The surface this nanobody covers on its target, a secondary thiamine-phosphate synthase enzyme from Bacillales, is a patchwork: a strand with exposed backbone, a helix carrying charged side chains, and a hydrophobic stretch of loop and helix nearby. We follow the binder through a series of changes, each made to the current lead, the best design so far. The structures are computed rather than measured, as is every verdict on whether binding improves, weakens or holds.

The target: MASAYTDIQHGLLDITGLVEKDVEQANVNSGIGCVYCPHTTAAITVYSGIDPLGPLDFNDTLKILVPTRADFHHQCDPPSDAAGHIKSSLNGPSMTFIIEDGKLVLGSSQNIYFFEFDGPRDRQFYIQIAGV

The starting nanobody: QVQLQESGGGLVQAGGSLRLSCAASGITFSDYSVAWYRQTPGKQRERIAIIYDGGTIRYVDSVKGRFTISRDDAKNTMYLQMNSLIPEDTAVYYCNLHPLTTSGYENFWGRGTQVTVSS

In silico complex, binder last:
Amino acid sequence: MASAYTDIQHGLLDITGLVEKDVEQANVNSGIGCVYCPHTTAAITVYSGIDPLGPLDFNDTLKILVPTRADFHHQCDPPSDAAGHIKSSLNGPSMTFIIEDGKLVLGSSQNIYFFEFDGPRDRQFYIQIAGV
Amino acid sequence: QVQLQESGGGLVQAGGSLRLSCAASGITFSDYSVAWYRQTPGKQRERIAIIYDGGTIRYVDSVKGRFTISRDDAKNTMYLQMNSLIPEDTAVYYCNLHPLTTSGYENFWGRGTQVTVSS
């Protein structure tokens, strides 16, 4: 289990280095793994990191696609929580990855992100690895 | 004001070596992942090496075993040691500080340094 403090209301945290470190420490030559976010107002996603500004486009676009509204059916929490639920479900709670030759398999442009929709918060996420 | 400056580029014969340096001012290096990119005319800019904020290192396959990225946070400098150079390594090389979050985000690039490998 890993922890992150998201110091932002809505944004991406690059967790690629944390996943790489866990894969390195696992000493698994060949296998699979999962990064899992157990929160309904955050998600795990893979996005291009080649242009460091590229994740801002995703962040900005998602705010437009799922705006915070007062008329959500979910009324027991603030509207930003309801918007966060939708964004979390659209992105998904997890990603799977492959381990080959003791290393995380990533394409040259891929980075792994923790996507916060309703911060700032202390967040937990899981990195679980299984050898084959 | 943040500035990155590459140095150490130039003309070298195939099989030779070069060491690129990138010095930063106006920023604390230790808070960032550091990366080297290269670009040839008519092609997209390629990230060839990165040191993530946790210290793990990734290279693209075309340079693995020949190039070594390193950082010296006390000097706010990153390096790229390039060995066994081939003509295909000819490119403009850029250093970059990779932001960790979109909240404090600024895109910090150097101006680039030319590396030319003659056969």

Numbering runs sequentially along each chain, with no antibody scheme. At the outset, the binder's CDR2 loop faces the target helix around Glu20. CDR3 runs along the target's Leu12 to Asp14 and over Pro52, while the binder's framework residues Tyr37 and Arg47 hold the backbone of the target's Ile50 and Gly49.

The first design, L100I in CDR3, is expected to make little difference. Either residue pairs its backbone with that of the target's Asp14, a hydrogen bond that needs no particular side chain. The starting design stays.

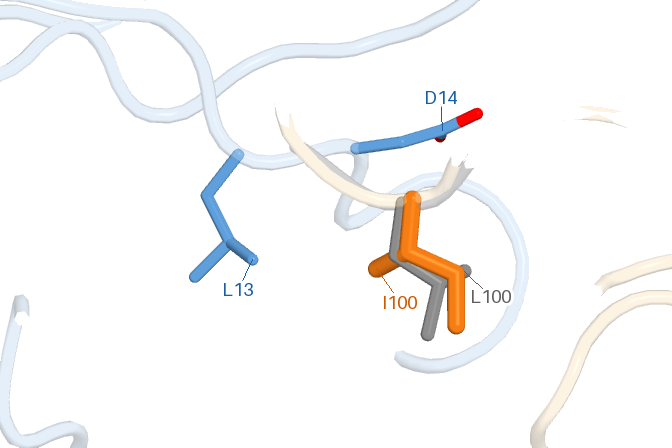
L100I beside the target's Leu13 and Asp14, with the old side chain gray, the new one orange and target residues blue. Only one of the repeated predictions is pictured each time, with dashes for its possible hydrogen bonds; only those that persist from model to model count as bonds in the text.

G54T, in CDR2, is expected to help. Glycine only grazes the target's Lys21, whereas threonine rests against Gly17, Leu18 and Lys21 and hydrogen-bonds to the Gly17 backbone. Its methyl and hydroxyl seem well matched to this partly greasy, partly polar face of the helix. This becomes the current lead.

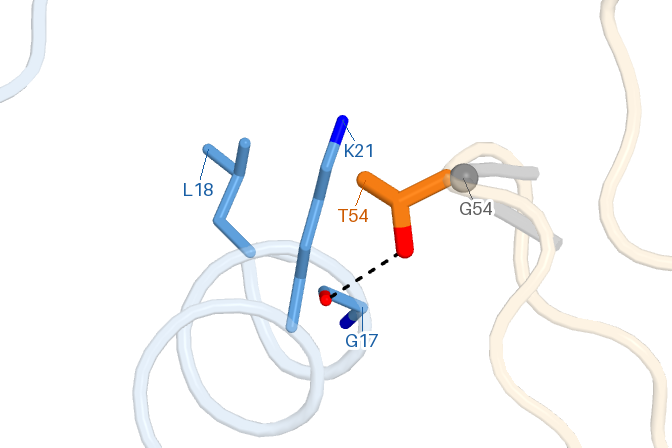
G54T with the target's Gly17, Leu18 and Lys21.

With N96R and T102E in CDR3, the nanobody is less likely to bind, by the model. Arg96 gains a salt bridge to the target's Asp51. But Thr102 hydrogen-bonds to the backbone of the target's Leu12 and nestles against Leu12, Pro55 and Leu56, and glutamate keeps only the Leu56 contact. A charge in that hydrophobic spot may cost more than the salt bridge returns.

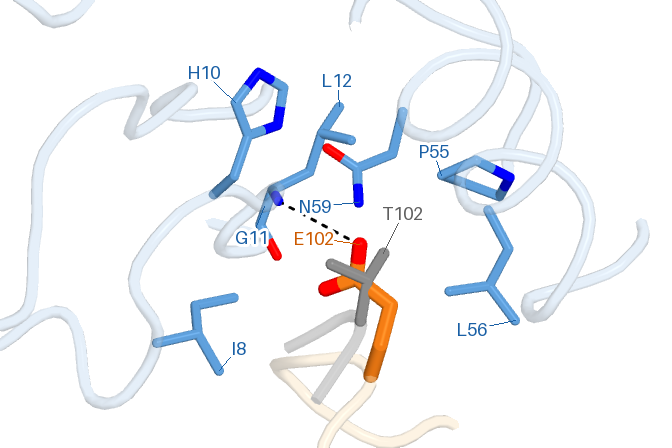
T102E among the target's Leu12, Pro55 and Leu56.

The CDR2 pair T56N and R58P is expected to hurt. Asn56 adds a hydrogen bond to the target's Glu24. Proline, however, merely leans on the target's Glu20, where Arg58 forms a salt bridge while also reaching the Leu104 backbone and Leu106. The binder's Lys64 also ends up near the target's like-charged Lys103. Losing the arginine is a plausible cause, though it isn't tested alone.

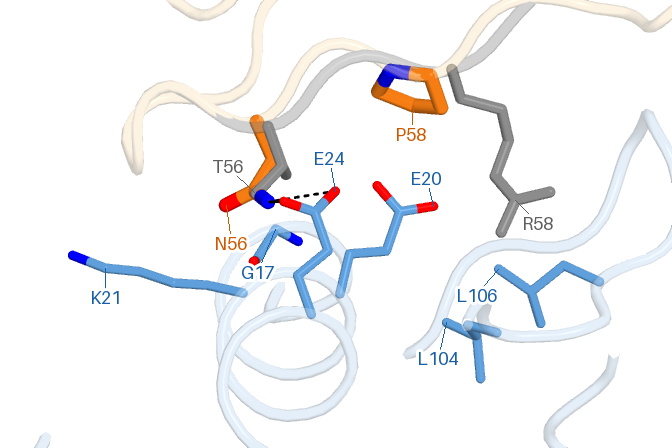
T56N and R58P with the target's Glu20, Glu24, Leu104 and Leu106.

Combining Y52N and R58Y makes binding far less likely, by the model. The changes remove a ring that lies across the target's Thr16, Gly17 and Glu20, along with the charge that pairs with Glu20. No reliable placement of the binder emerges, so the new contacts are unknown.

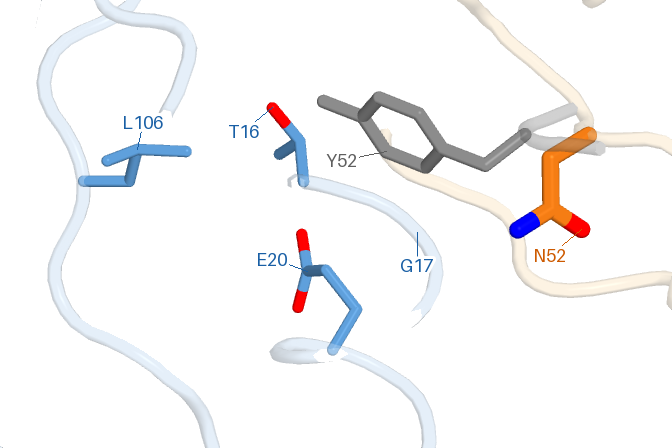
Y52N laid onto the earlier design's pose, near the target's Thr16, Gly17 and Glu20.

R58V together with S103M is expected to hurt. In CDR3, methionine trades serine's hydrogen bond to the target's Asp7 for simple contact, staying against Ile8. Valine is uncharged and short, hardly reaching the target's Glu20 and leaving Leu104 and Leu106 behind. Either loss could matter.

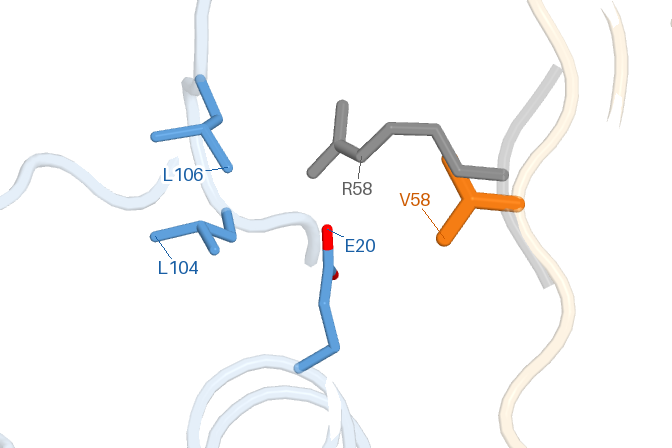
R58V with the target's Glu20, Leu104 and Leu106.

H98N, in CDR3, is expected to hurt badly. Histidine's ring sits against the target's Pro52; asparagine instead hydrogen-bonds to Asp14, and the binder shifts position. Aromatic rings stack well on proline, so this one may help seat the loop.

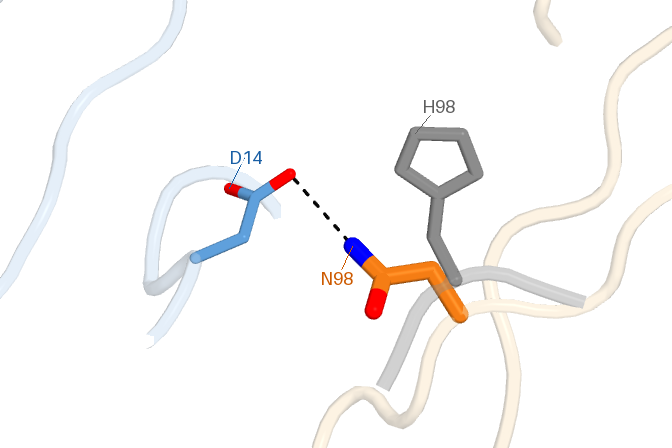
H98N and the target's Asp14, with the old binder laid onto the new pose.

Y52W gives a design that is more likely to bind, by the model. Tryptophan keeps tyrosine's contacts with the target's Thr16, Gly17 and Glu20, extends to Asn111 and hydrogen-bonds to Glu20, although the binder's Thr56 slips off the target's Lys21. Having no side chain, Gly17 probably leaves room for a broad, flat ring. Trp52 joins Thr54 in the current lead.

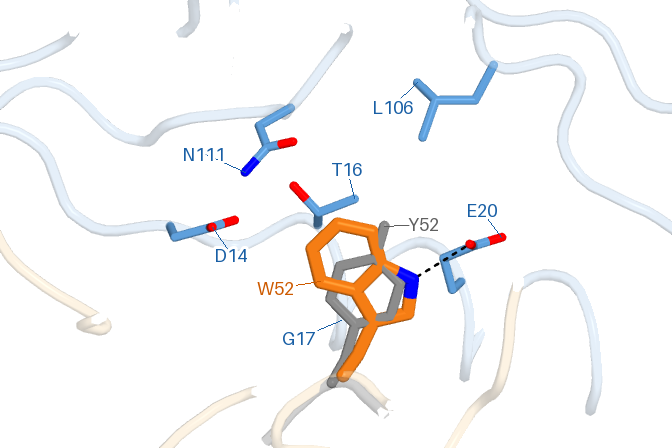
Y52W with the target's Thr16, Gly17, Glu20 and Asn111.

Next comes T54P, which is expected to hurt a great deal. Proline still touches the target's Gly17 and Leu18, but gives up the hydrogen bond to Gly17 and cedes the Lys21 contact to the binder's Thr56. Its rigid backbone may also strain CDR2.

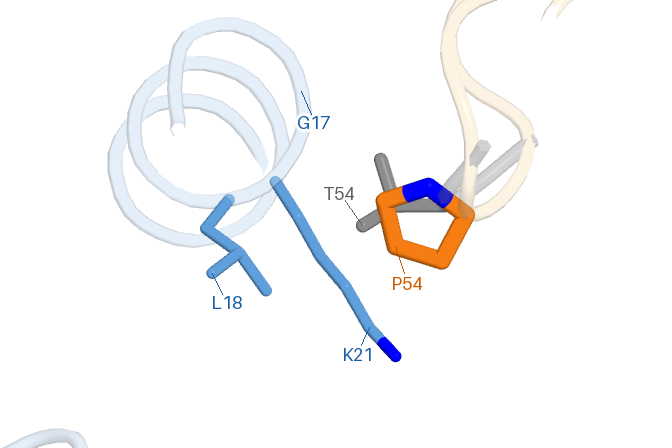
T54P beside the target's Gly17, Leu18 and Lys21.

T102S leaves predicted binding about where it is. Serine preserves the hydrogen bonds and packing with the target's Leu12 while losing touch with Pro55 and Leu56. That suggests the grip on the strand matters more here than threonine's methyl group. The current lead keeps Thr102.

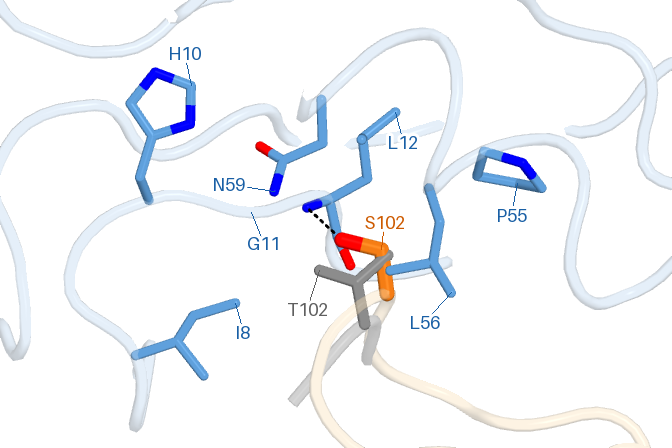
T102S with the target's Leu12, Pro55 and Leu56.

A design carrying T54L and R58K is much less likely to bind, by the model, and yields no trustworthy arrangement of the complex. Leucine lacks the hydroxyl that threonine can offer the target's Gly17. Lysine retains a charge for the target's Glu20 but lacks arginine's forked, hydrogen-bonding tip. Either change, or both, could be responsible.

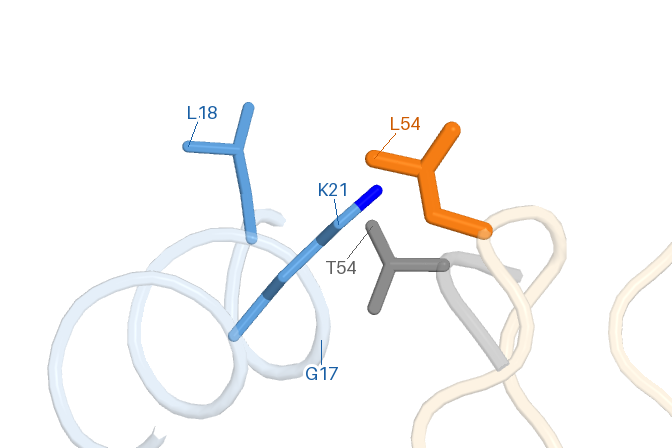
T54L near the target's Gly17, Leu18 and Lys21.

T56S with L100E is expected to be roughly neutral. Ser56 swaps packing against the target's Glu20 for hydrogen bonds to Glu24 and the Lys21 backbone. Glu100 loses the backbone pairing with the target's Asp14, which bonds to the binder's His98 instead, and the binder's Trp52 and Tyr105 shed some packing. Gains and losses appear to cancel, and neither change is kept.

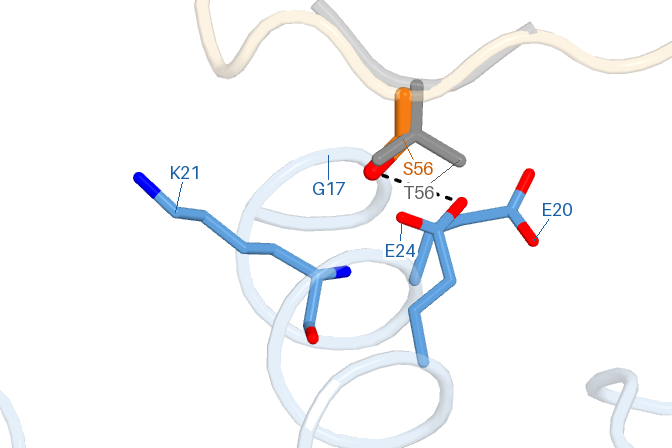
T56S with the target's Glu20, Lys21 and Glu24.

Pairing H98Y with L100I is expected to help. Like histidine, Tyr98 lies against the target's Gly49 and Pro52, but it also hydrogen-bonds to Asn111 and the Gly49 backbone. The binder's Pro99 and Asn107 settle onto Pro52 too, and Ile100 keeps the pairing with the target's Asp14. Since L100I alone makes little difference in the starting design, tyrosine is the likelier source of the gain. Both changes enter the current lead.

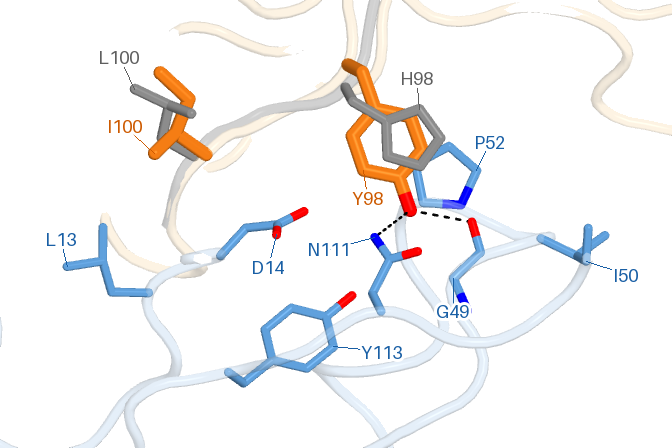
H98Y and L100I with the target's Asp14, Gly49, Pro52 and Asn111.

I100F makes binding less likely, by the model. The backbone bond to the target's Asp14 survives, so the contacts offer no explanation. The ring may simply be too bulky beside the strand.

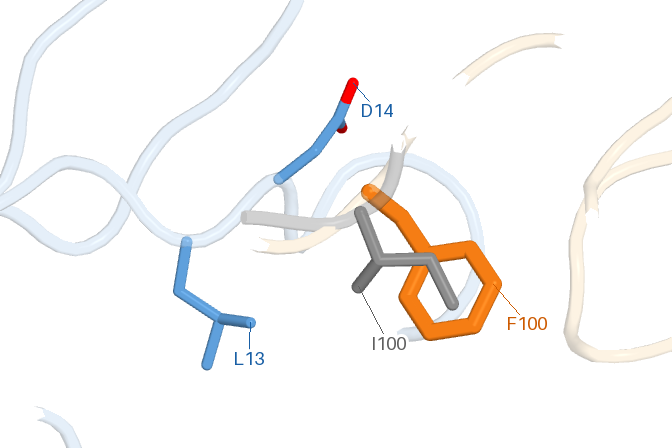
I100F beside the target's Leu13 and Asp14.

Y32F and T101S together are expected to leave binding much the same. Position 32, in CDR1, has no lasting contact with the target either way. At 101, serine exchanges threonine's hydrogen bond to the backbone of the target's Leu12 for contact with Leu13. The current lead stands.

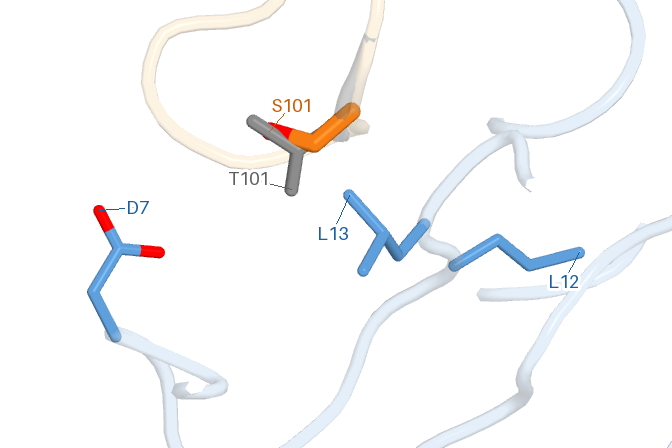
T101S with the target's Asp7, Leu12 and Leu13.

With P99M and T101S, the nanobody is more likely to bind, by the model. The changed residues don't show why: Met99 lets go of the target's Pro52, and Ser101 only brushes Leu13. Elsewhere, the binder's Tyr37 gains packing against the target's Ile50, while Arg47 and Tyr98 find hydrogen bonds to the target's Ser108 backbone and Asp14, respectively. Tyr98 loses its bond to the target's Gly49, and Thr102 its backbone pairing with the target's Leu12. Removing proline may let CDR3 resettle, but neither change is tested alone. Both are kept.

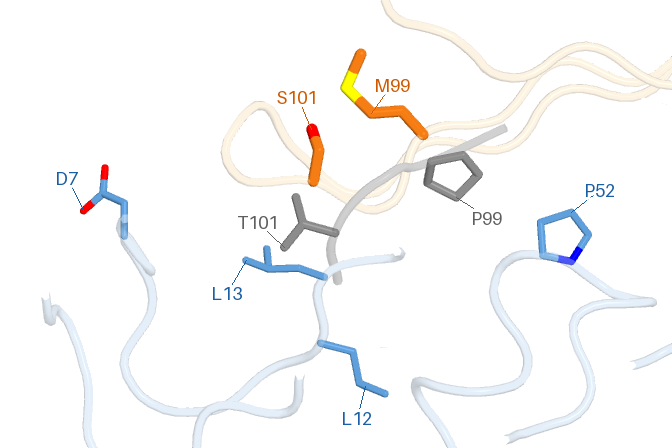
P99M and T101S with the target's Asp7, Leu12, Leu13 and Pro52.

That design is the best overall, carrying Y52W, G54T, H98Y, P99M, L100I and T101S. By the model, it is far more likely to bind than the starting nanobody, and its interface is predicted with confidence.

Its sequence: QVQLQESGGGLVQAGGSLRLSCAASGITFSDYSVAWYRQTPGKQRERIAIIWDTGTIRYVDSVKGRFTISRDDAKNTMYLQMNSLIPEDTAVYYCNLYMISTSGYENFWGRGTQVTVSS

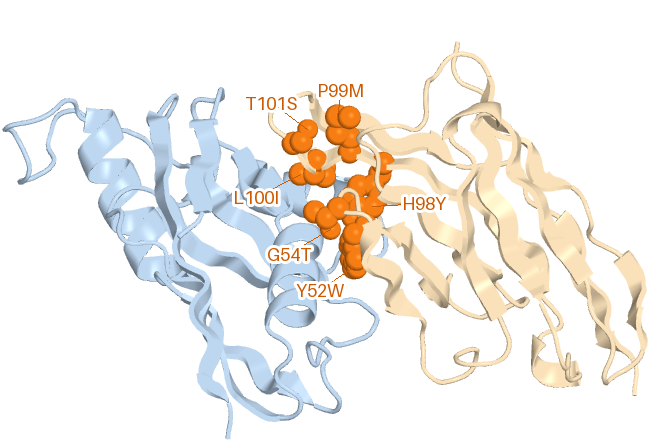
The final complex, with the target pale blue, the binder pale orange and side chains that differ from the start as orange spheres.

So what does this target want? Along its helix, the predictions favor a binder with a broad aromatic at 52, a small hydrogen-bonding side chain like threonine at 54, and arginine at 58 to pair with the target's Glu20. Over the target's Pro52, they favor a ring at binder position 98, preferably tyrosine with its polar tip, while the framework's Tyr37 and Arg47 hold the neighboring backbone. Along the strand, the binder's Ile100 pairs with the target's Asp14, and Tyr105 ends up bonded to the backbone of the target's Leu12.

The predictions tolerate modest changes at binder positions 32, 56, 101 and 102. They argue against proline at 54, asparagine at 98 and phenylalanine at 100. Judging from paired changes only, they also discourage asparagine at 52, leucine at 54, glutamate at 102 and giving up Arg58.